A minibinder against a cyanobacterial XRE family regulator

The surface this binder covers is formed by a loop near the target's amino terminus, rich in aromatic rings, together with the start of the adjoining helix and a second loop bearing an isoleucine. The target is an XRE family transcriptional regulator from Cyanophyceae, possibly a single domain of it. All structures and binding effects here are model predictions, and experiments might show otherwise.

Target sequence: MQSYYPWNTEAFVSWLRQELTHHDKQSLAAILRVPRHVLRAWLTEPIPSLTLAHLRAIASYKAWNLNQVTEWLGLQPAHVQELMDQAVAETRISLR

Starting binder, 63 residues: SISIEELREVLEEVLKEDYPGYYENFKKVKDEKEIRIWAKFFLQSKSFKKKFLKALEKYKKSQ

The predicted pose of the binder on its target:
């Protein structure tokens, strides 16, 4: 389900655009382990949607831990908890 | 200048129409600092800000 909390979307989109000054979209999407249409949606939607898996891929790329990513993006504790709960639910469904 | 009460009422009204998921969460927000965080988040959008200013004008005429 989509999370409905304010967060620092400007920091995220600005960072994506800066990365695109030295990666093409295909390369950046591969680095972040997302389909190219997801990267395009992040750049065009008024409020991008992020999952816990996306945050972990970003953390890996930046060589940060998850807390550094959530602090950088201004994710509130309730928002982070909701993303973690969603990831746990998806894992349980996938482990059939 | 806009009071925190006006900010909350007008922001809530615009969110209800276009962002019902955010609206449901915003109704639970009581703290002034949190209300201002929500306002900053949405008012950075030119289209939302335009709707907000229109709704603010309507609200002030009804007072």
């Amino acid at each position: 389900m989509q999370s409905y909390y304010p967060w620092n979307t400007e920091a995220f989109v600005s960072w994506l655009r800066q990365e695109l000054t030295h990666h093409d979209k295909q390369s950046l999407a591969a680095i972040l382990r997302v389909p190219r249409h997801v990267l395009r949606a992040w750049l065009t939607e008024p409020i991008p949607s992020l999952t816990l898996a996306h945050l972990r891929a970003i953390a890996s790329y930046k060589a940060w831990n998850l807390n550094q990513v959530t602090e950088w993006l201004g994710l509130q504790p309730a928002h982070v908890q909701e993303l973690m709960d969603q990831a746990v639910a998806e894992t349980r469904i996938s482990l059939r | 200048s806009i009071s925190i009460e006006e900010l909350r009422e007008v922001l809530e009204e615009v969110l209800k129409e276009d962002y019902p998921g955010y609206y449901e969460n915003f109704k639970k927000v009581k703290d002034e600092k949190e209300i201002r965080i929500w306002a900053k988040f949405f008012l950075q959008s030119k289209s939302f800000k335009k709707k907000f200013l229109k709704a603010l004008e309507k609200y002030k005429k009804s007072q």

On the binder's second helix, Tyr22 packs against target Tyr4, Tyr5 and Ile47, and Asn25 hydrogen-bonds to the backbone of Tyr4. On its third, Trp38 rests on target Pro6, Phe41 contacts Pro6, Trp7, Thr9 and Ile47, and Gln44 hydrogen-bonds to Thr9. Substitutions are always in the binder, and each design is compared with its parent, the best sequence up to that point.

The tyrosine 22 to arginine design is predicted to bind far less tightly than the parent. No reliable pose emerges. A flexible, charged chain is probably a poor replacement for a ring lying against target Tyr4, Tyr5 and Ile47.

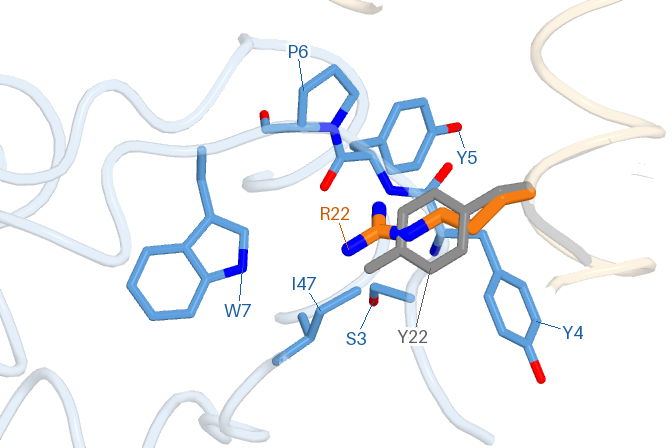
Tyrosine 22 to arginine, laid onto the parent's pose near target Tyr4, Tyr5 and Ile47, with the old side chain gray, the new one orange and target residues blue. The close-ups each come from a single predicted structure, whose polar contacts are dashed; the text follows the consensus of the predictions, so the two can differ.

Substituting tyrosine 22 to methionine, isoleucine 37 to leucine and phenylalanine 41 to leucine sharply lowers predicted binding. The complex cannot be placed with confidence. Ile37 only grazes target Pro6, so the two lost rings are the likelier cause, although the effects cannot be separated.

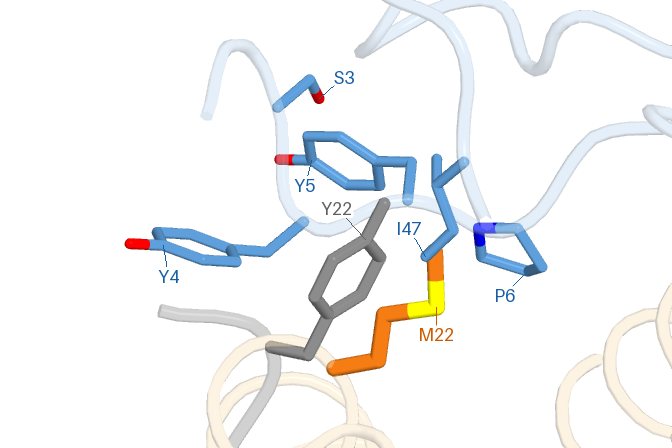
Tyrosine 22 to methionine, with target Tyr4, Tyr5 and Ile47.

With phenylalanine 41 to isoleucine, modelled binding is much weaker than the parent's. This substitution alone leaves the pose uncertain. Isoleucine is hydrophobic, but its short, branched chain probably cannot span target Pro6, Trp7, Thr9 and Ile47 as the ring does.

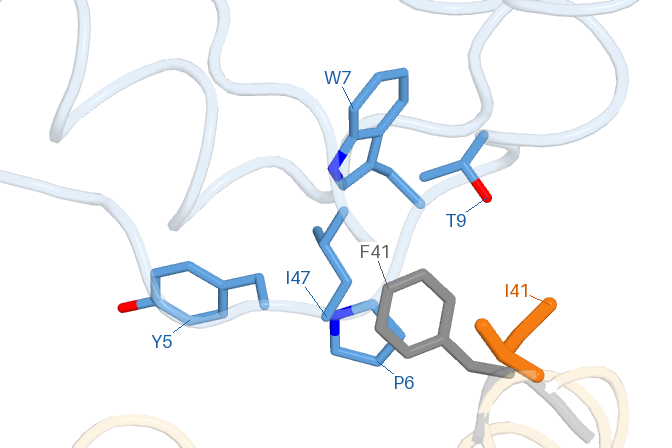
Phenylalanine 41 to isoleucine, laid onto the parent's pose near target Pro6, Trp7, Thr9 and Ile47.

The design with tyrosine 19 to valine, asparagine 25 to valine and phenylalanine 41 to tryptophan is expected to bind far less tightly. It has no dependable pose. Tyr19 only brushes target Ile47, but valine cannot repeat the side-chain hydrogen bond of Asn25, and tryptophan may be too large for position 41. Any of the three could contribute.

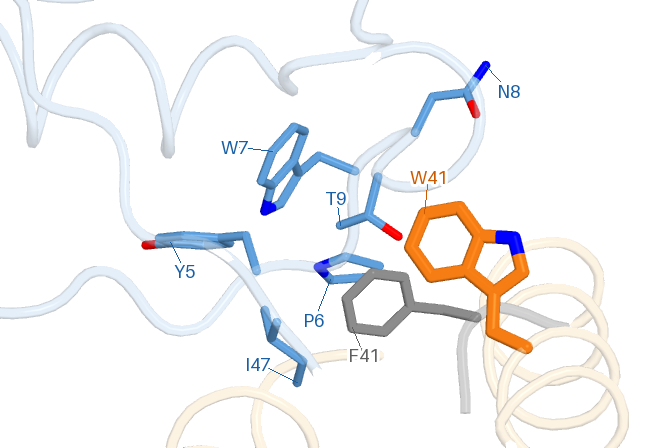
Phenylalanine 41 to tryptophan, laid onto the parent's pose near target Pro6, Trp7, Thr9 and Ile47.

Together, tyrosine 19 to phenylalanine, phenylalanine 41 to aspartate and glutamine 44 to proline greatly reduce computed binding. Again the pose is unresolved. Aspartate brings charge to a largely nonpolar patch, while proline cannot donate a hydrogen bond to target Thr9 and may distort the binder's helix.

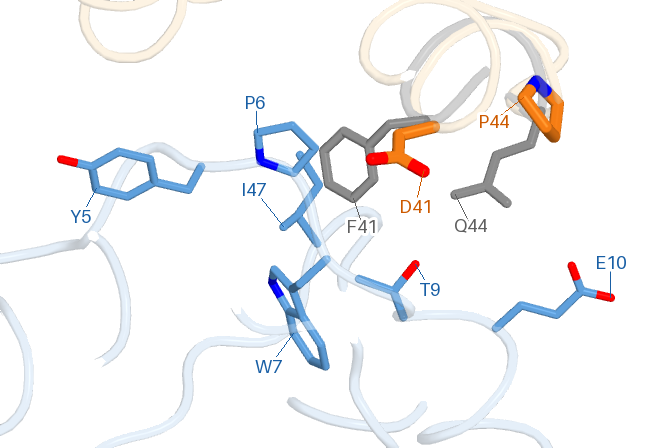
Phenylalanine 41 to aspartate and glutamine 44 to proline, laid onto the parent's pose near target Pro6, Thr9 and Ile47.

For asparagine 25 to glutamine, predicted binding is about as strong as the parent's. The pose shifts, and the longer amide gives up the bond to the target's Tyr4 backbone for a glancing contact with Gln76. That bond therefore seems dispensable, and the parent is retained.

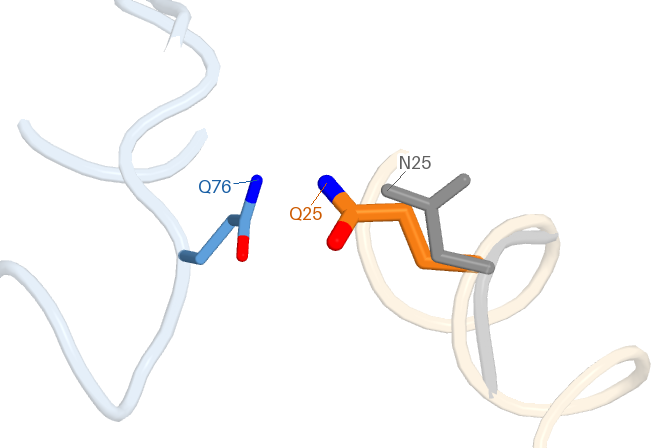
Asparagine 25 to glutamine near target Gln76, with the parent laid onto the new pose.

The asparagine 25 to phenylalanine design is modelled to bind far less tightly. No convincing pose is found. Since glutamine also loses the hydrogen bond, the trouble may instead be a rigid, nonpolar ring where a polar side chain fits.

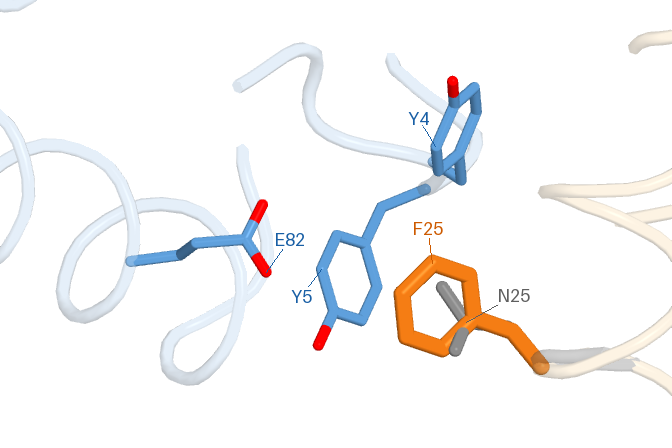
Asparagine 25 to phenylalanine, laid onto the parent's pose near target Tyr4, Tyr5 and Glu82.

Substituting phenylalanine 42 to tryptophan keeps predicted binding about steady. Both rings make only light contact with target Ile47, although the pose shifts and binder Asn25 gains packing on target Tyr5. The larger ring appears to be tolerated, but it is not carried forward.

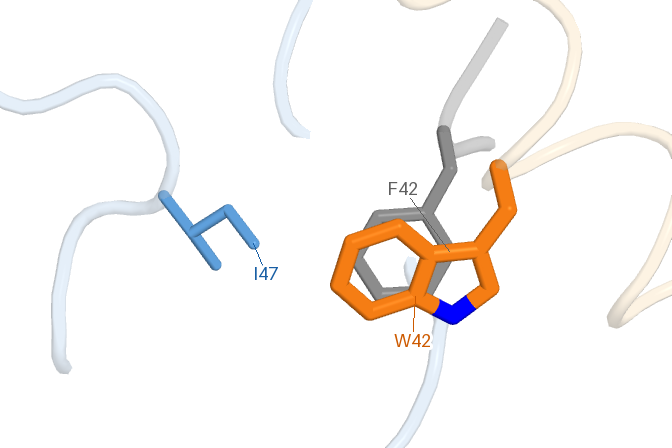
Phenylalanine 42 to tryptophan, with target Ile47.

With isoleucine 37 to alanine, tryptophan 38 to proline and phenylalanine 41 to valine, computed binding is much weaker. The pose is undetermined. All three side chains around target Pro6 shrink, and proline enters a helix, so lost packing and a disturbed backbone are both plausible.

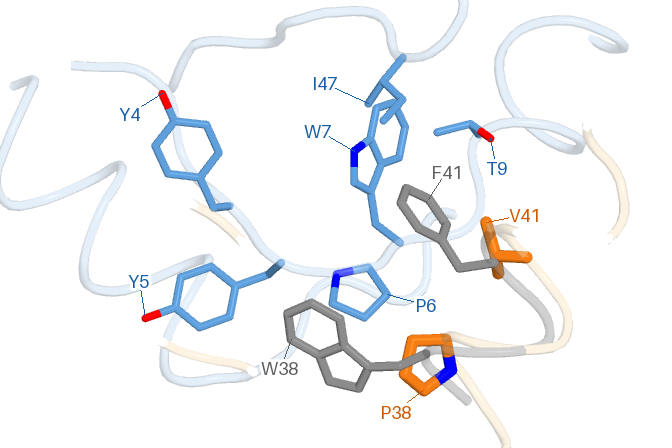
Tryptophan 38 to proline and phenylalanine 41 to valine, laid onto the parent's pose near target Pro6, Trp7 and Ile47.

The isoleucine 37 to tyrosine design is predicted to bind more tightly and becomes the parent. Where isoleucine only skims target Pro6, tyrosine packs on Pro6 and Gln76 and hydrogen-bonds to the backbone of Gly74. The pose shifts, bringing binder Asn25 and Trp38 against target Tyr5. Aromatic faces pair well with proline rings, which may account for part of the gain.

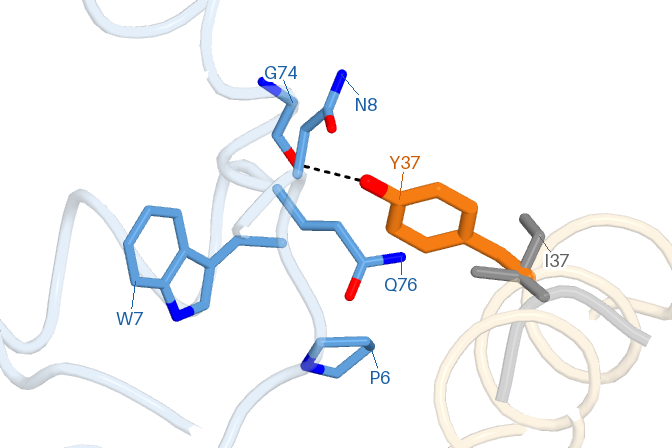
Isoleucine 37 to tyrosine, with target Pro6, Gly74 and Gln76.

Substituting serine 45 to isoleucine raises modelled binding, and this design becomes the parent. Serine, in a binder loop, has no lasting contact, whereas isoleucine packs on target Pro46 and Ile47. Binder Tyr19 and Phe42 also settle onto Ile47. This nonpolar cluster apparently outweighs the losses: Tyr37 lets go of target Gly74 and Gln76, and Trp38 leaves Tyr5.

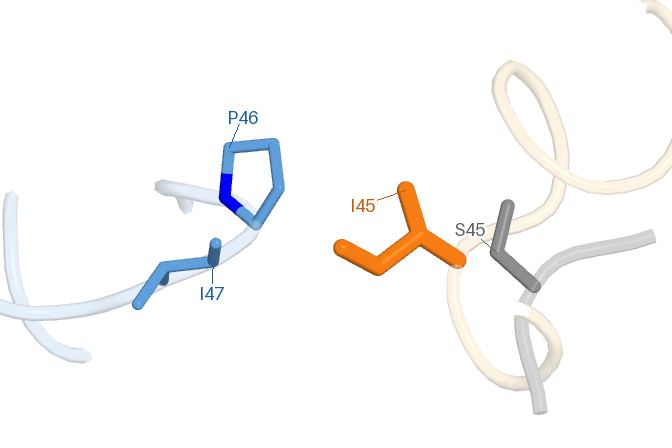
Serine 45 to isoleucine, with target Pro46 and Ile47.

With glycine 21 to asparagine, asparagine 25 to lysine and glutamine 44 to lysine, predicted binding is stronger, and all three pass into the new parent. Asn21 packs on and hydrogen-bonds to target Tyr4, which glycine hardly reaches. Lys25 loses the backbone bond but lies along target Tyr4 and Tyr5 and forms a salt bridge with Glu82. Lys44 trades the bond to target Thr9 for packing and a salt bridge with Glu10. Binder Trp38 regains Tyr5, while Phe41 loses Trp7. Charge complementarity plausibly helps, but no single substitution can be credited.

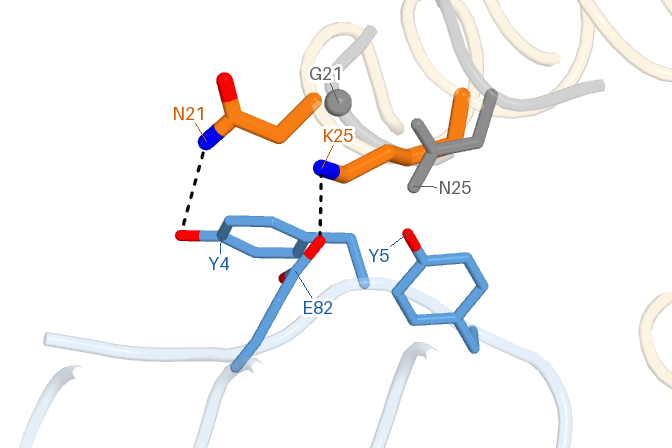
Glycine 21 to asparagine and asparagine 25 to lysine, with target Tyr4, Tyr5 and Glu82.

The isoleucine 45 to leucine design is expected to bind less tightly. The binder adopts a different pose, with leucine against target Glu82 instead of Pro46 and Ile47. Because the two side chains are isomers, shape seems to matter here as well as hydrophobicity.

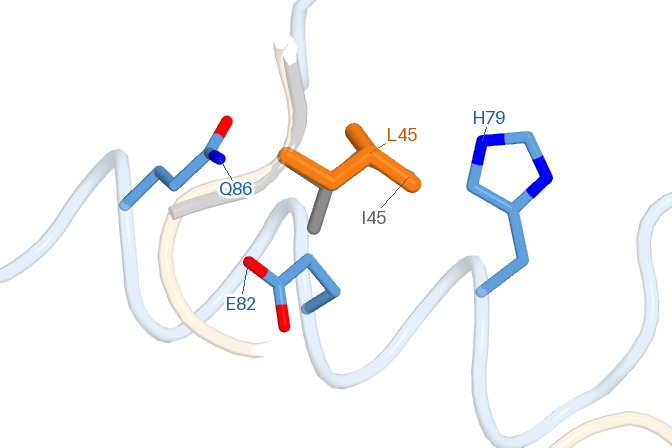
Isoleucine 45 to leucine near target His79, Glu82 and Gln86, with the parent laid onto the new pose.

Substituting phenylalanine 42 to isoleucine sharply lowers computed binding. The residue loses its hold on target Ile47, binder Tyr19 also leaves Ile47, and Ile45 leaves Pro46. Renewed contacts of binder Tyr37 with Gly74 and Phe41 with Trp7 do not compensate. Given the earlier tolerance of tryptophan, a large ring probably supports this cluster.

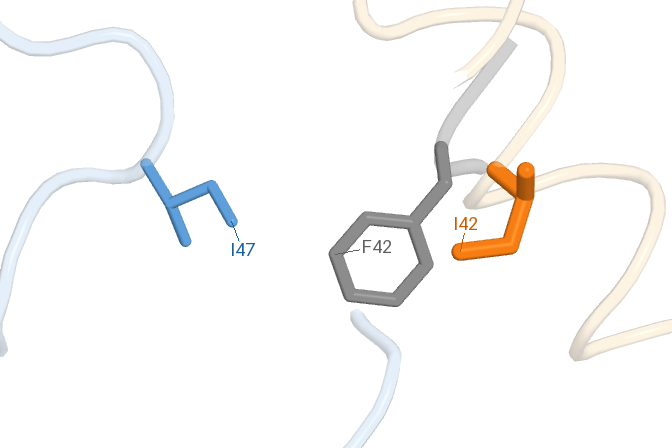
Phenylalanine 42 to isoleucine, with target Ile47.

With lysine 44 to leucine, modelled binding is much weaker than the parent's. The packing and salt bridge with target Glu10 disappear, and in a shifted pose leucine merely brushes Gln86. A polar partner for Glu10 or Thr9 may help fix the binder's position.

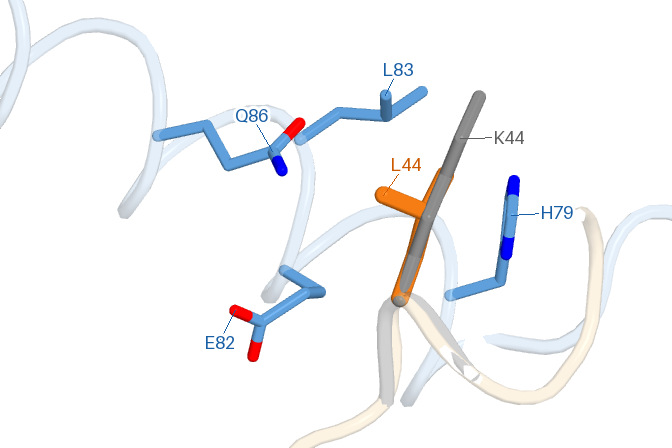
Lysine 44 to leucine near target Glu82 and Gln86, with the parent laid onto the new pose.

The phenylalanine 41 to leucine design is predicted to bind far less tightly. It yields no trustworthy pose, even with the contacts added elsewhere. Like isoleucine, leucine apparently cannot replace the flat ring against target Pro6, Thr9 and Ile47.

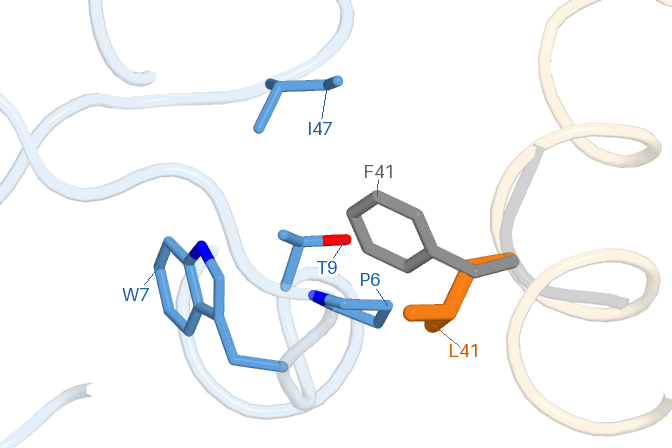
Phenylalanine 41 to leucine, laid onto the parent's pose near target Pro6, Thr9 and Ile47.

Together, tyrosine 37 to phenylalanine, tryptophan 38 to glycine and phenylalanine 41 to valine greatly reduce predicted binding. No firm pose remains. Two rings that cover target Pro6 are removed, and glycine may loosen the helix, so the result says little about the hydroxyl of Tyr37.

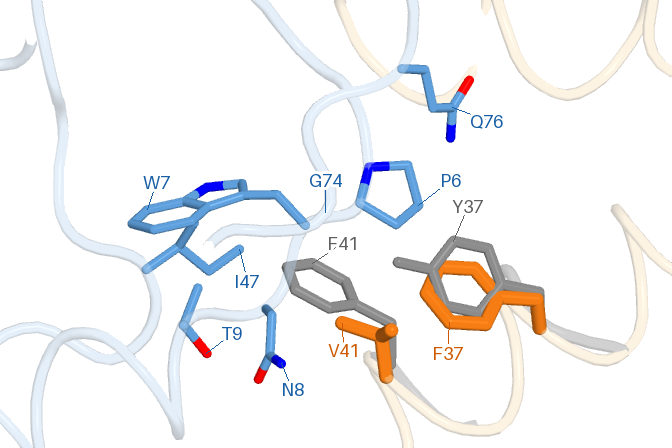
Tyrosine 37 to phenylalanine and phenylalanine 41 to valine, laid onto the parent's pose near target Pro6, Thr9 and Ile47.

The best design overall carries Asn21, Lys25, Tyr37, Lys44 and Ile45. It is predicted to bind far more strongly than the starting binder, with a confidently modelled interface that also includes a hydrogen bond from binder Glu34 to target Gln76.

Final binder: SISIEELREVLEEVLKEDYPNYYEKFKKVKDEKEIRYWAKFFLKIKSFKKKFLKALEKYKKSQ

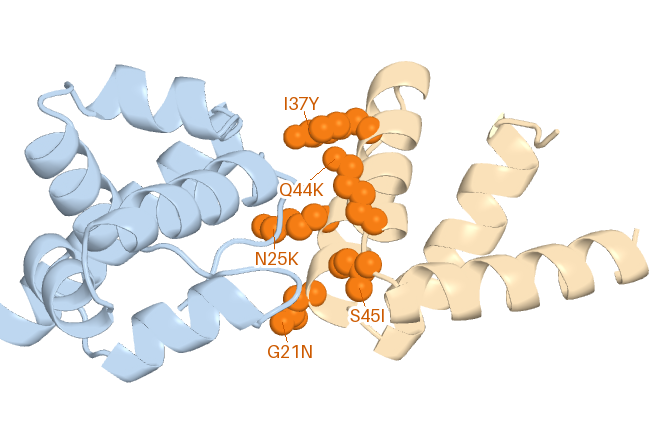
The final complex, with the target pale blue, the binder pale orange and side chains that differ from the start as orange spheres.

Against this target, the predictions favor an aromatic core. Binder Tyr22 covers target Tyr4, Tyr5 and Ile47, while Tyr37, Trp38 and Phe41 gather around Pro6. Every design that replaces Phe41 or Tyr22 fares far worse, although Trp38 is only ever changed alongside other residues. Target Pro46 and Ile47 are best served by isoleucine at binder position 45, backed by a large ring at 42 and by Tyr19.

Around that core, the predictions favor polar partners: binder Lys44 for target Glu10 and, on evidence from a combined design, Lys25 for Glu82 and Asn21 for Tyr4. They disfavor aliphatic replacements at binder positions 41 and 42, arginine at 22, phenylalanine at 25, and leucine at 44 or 45.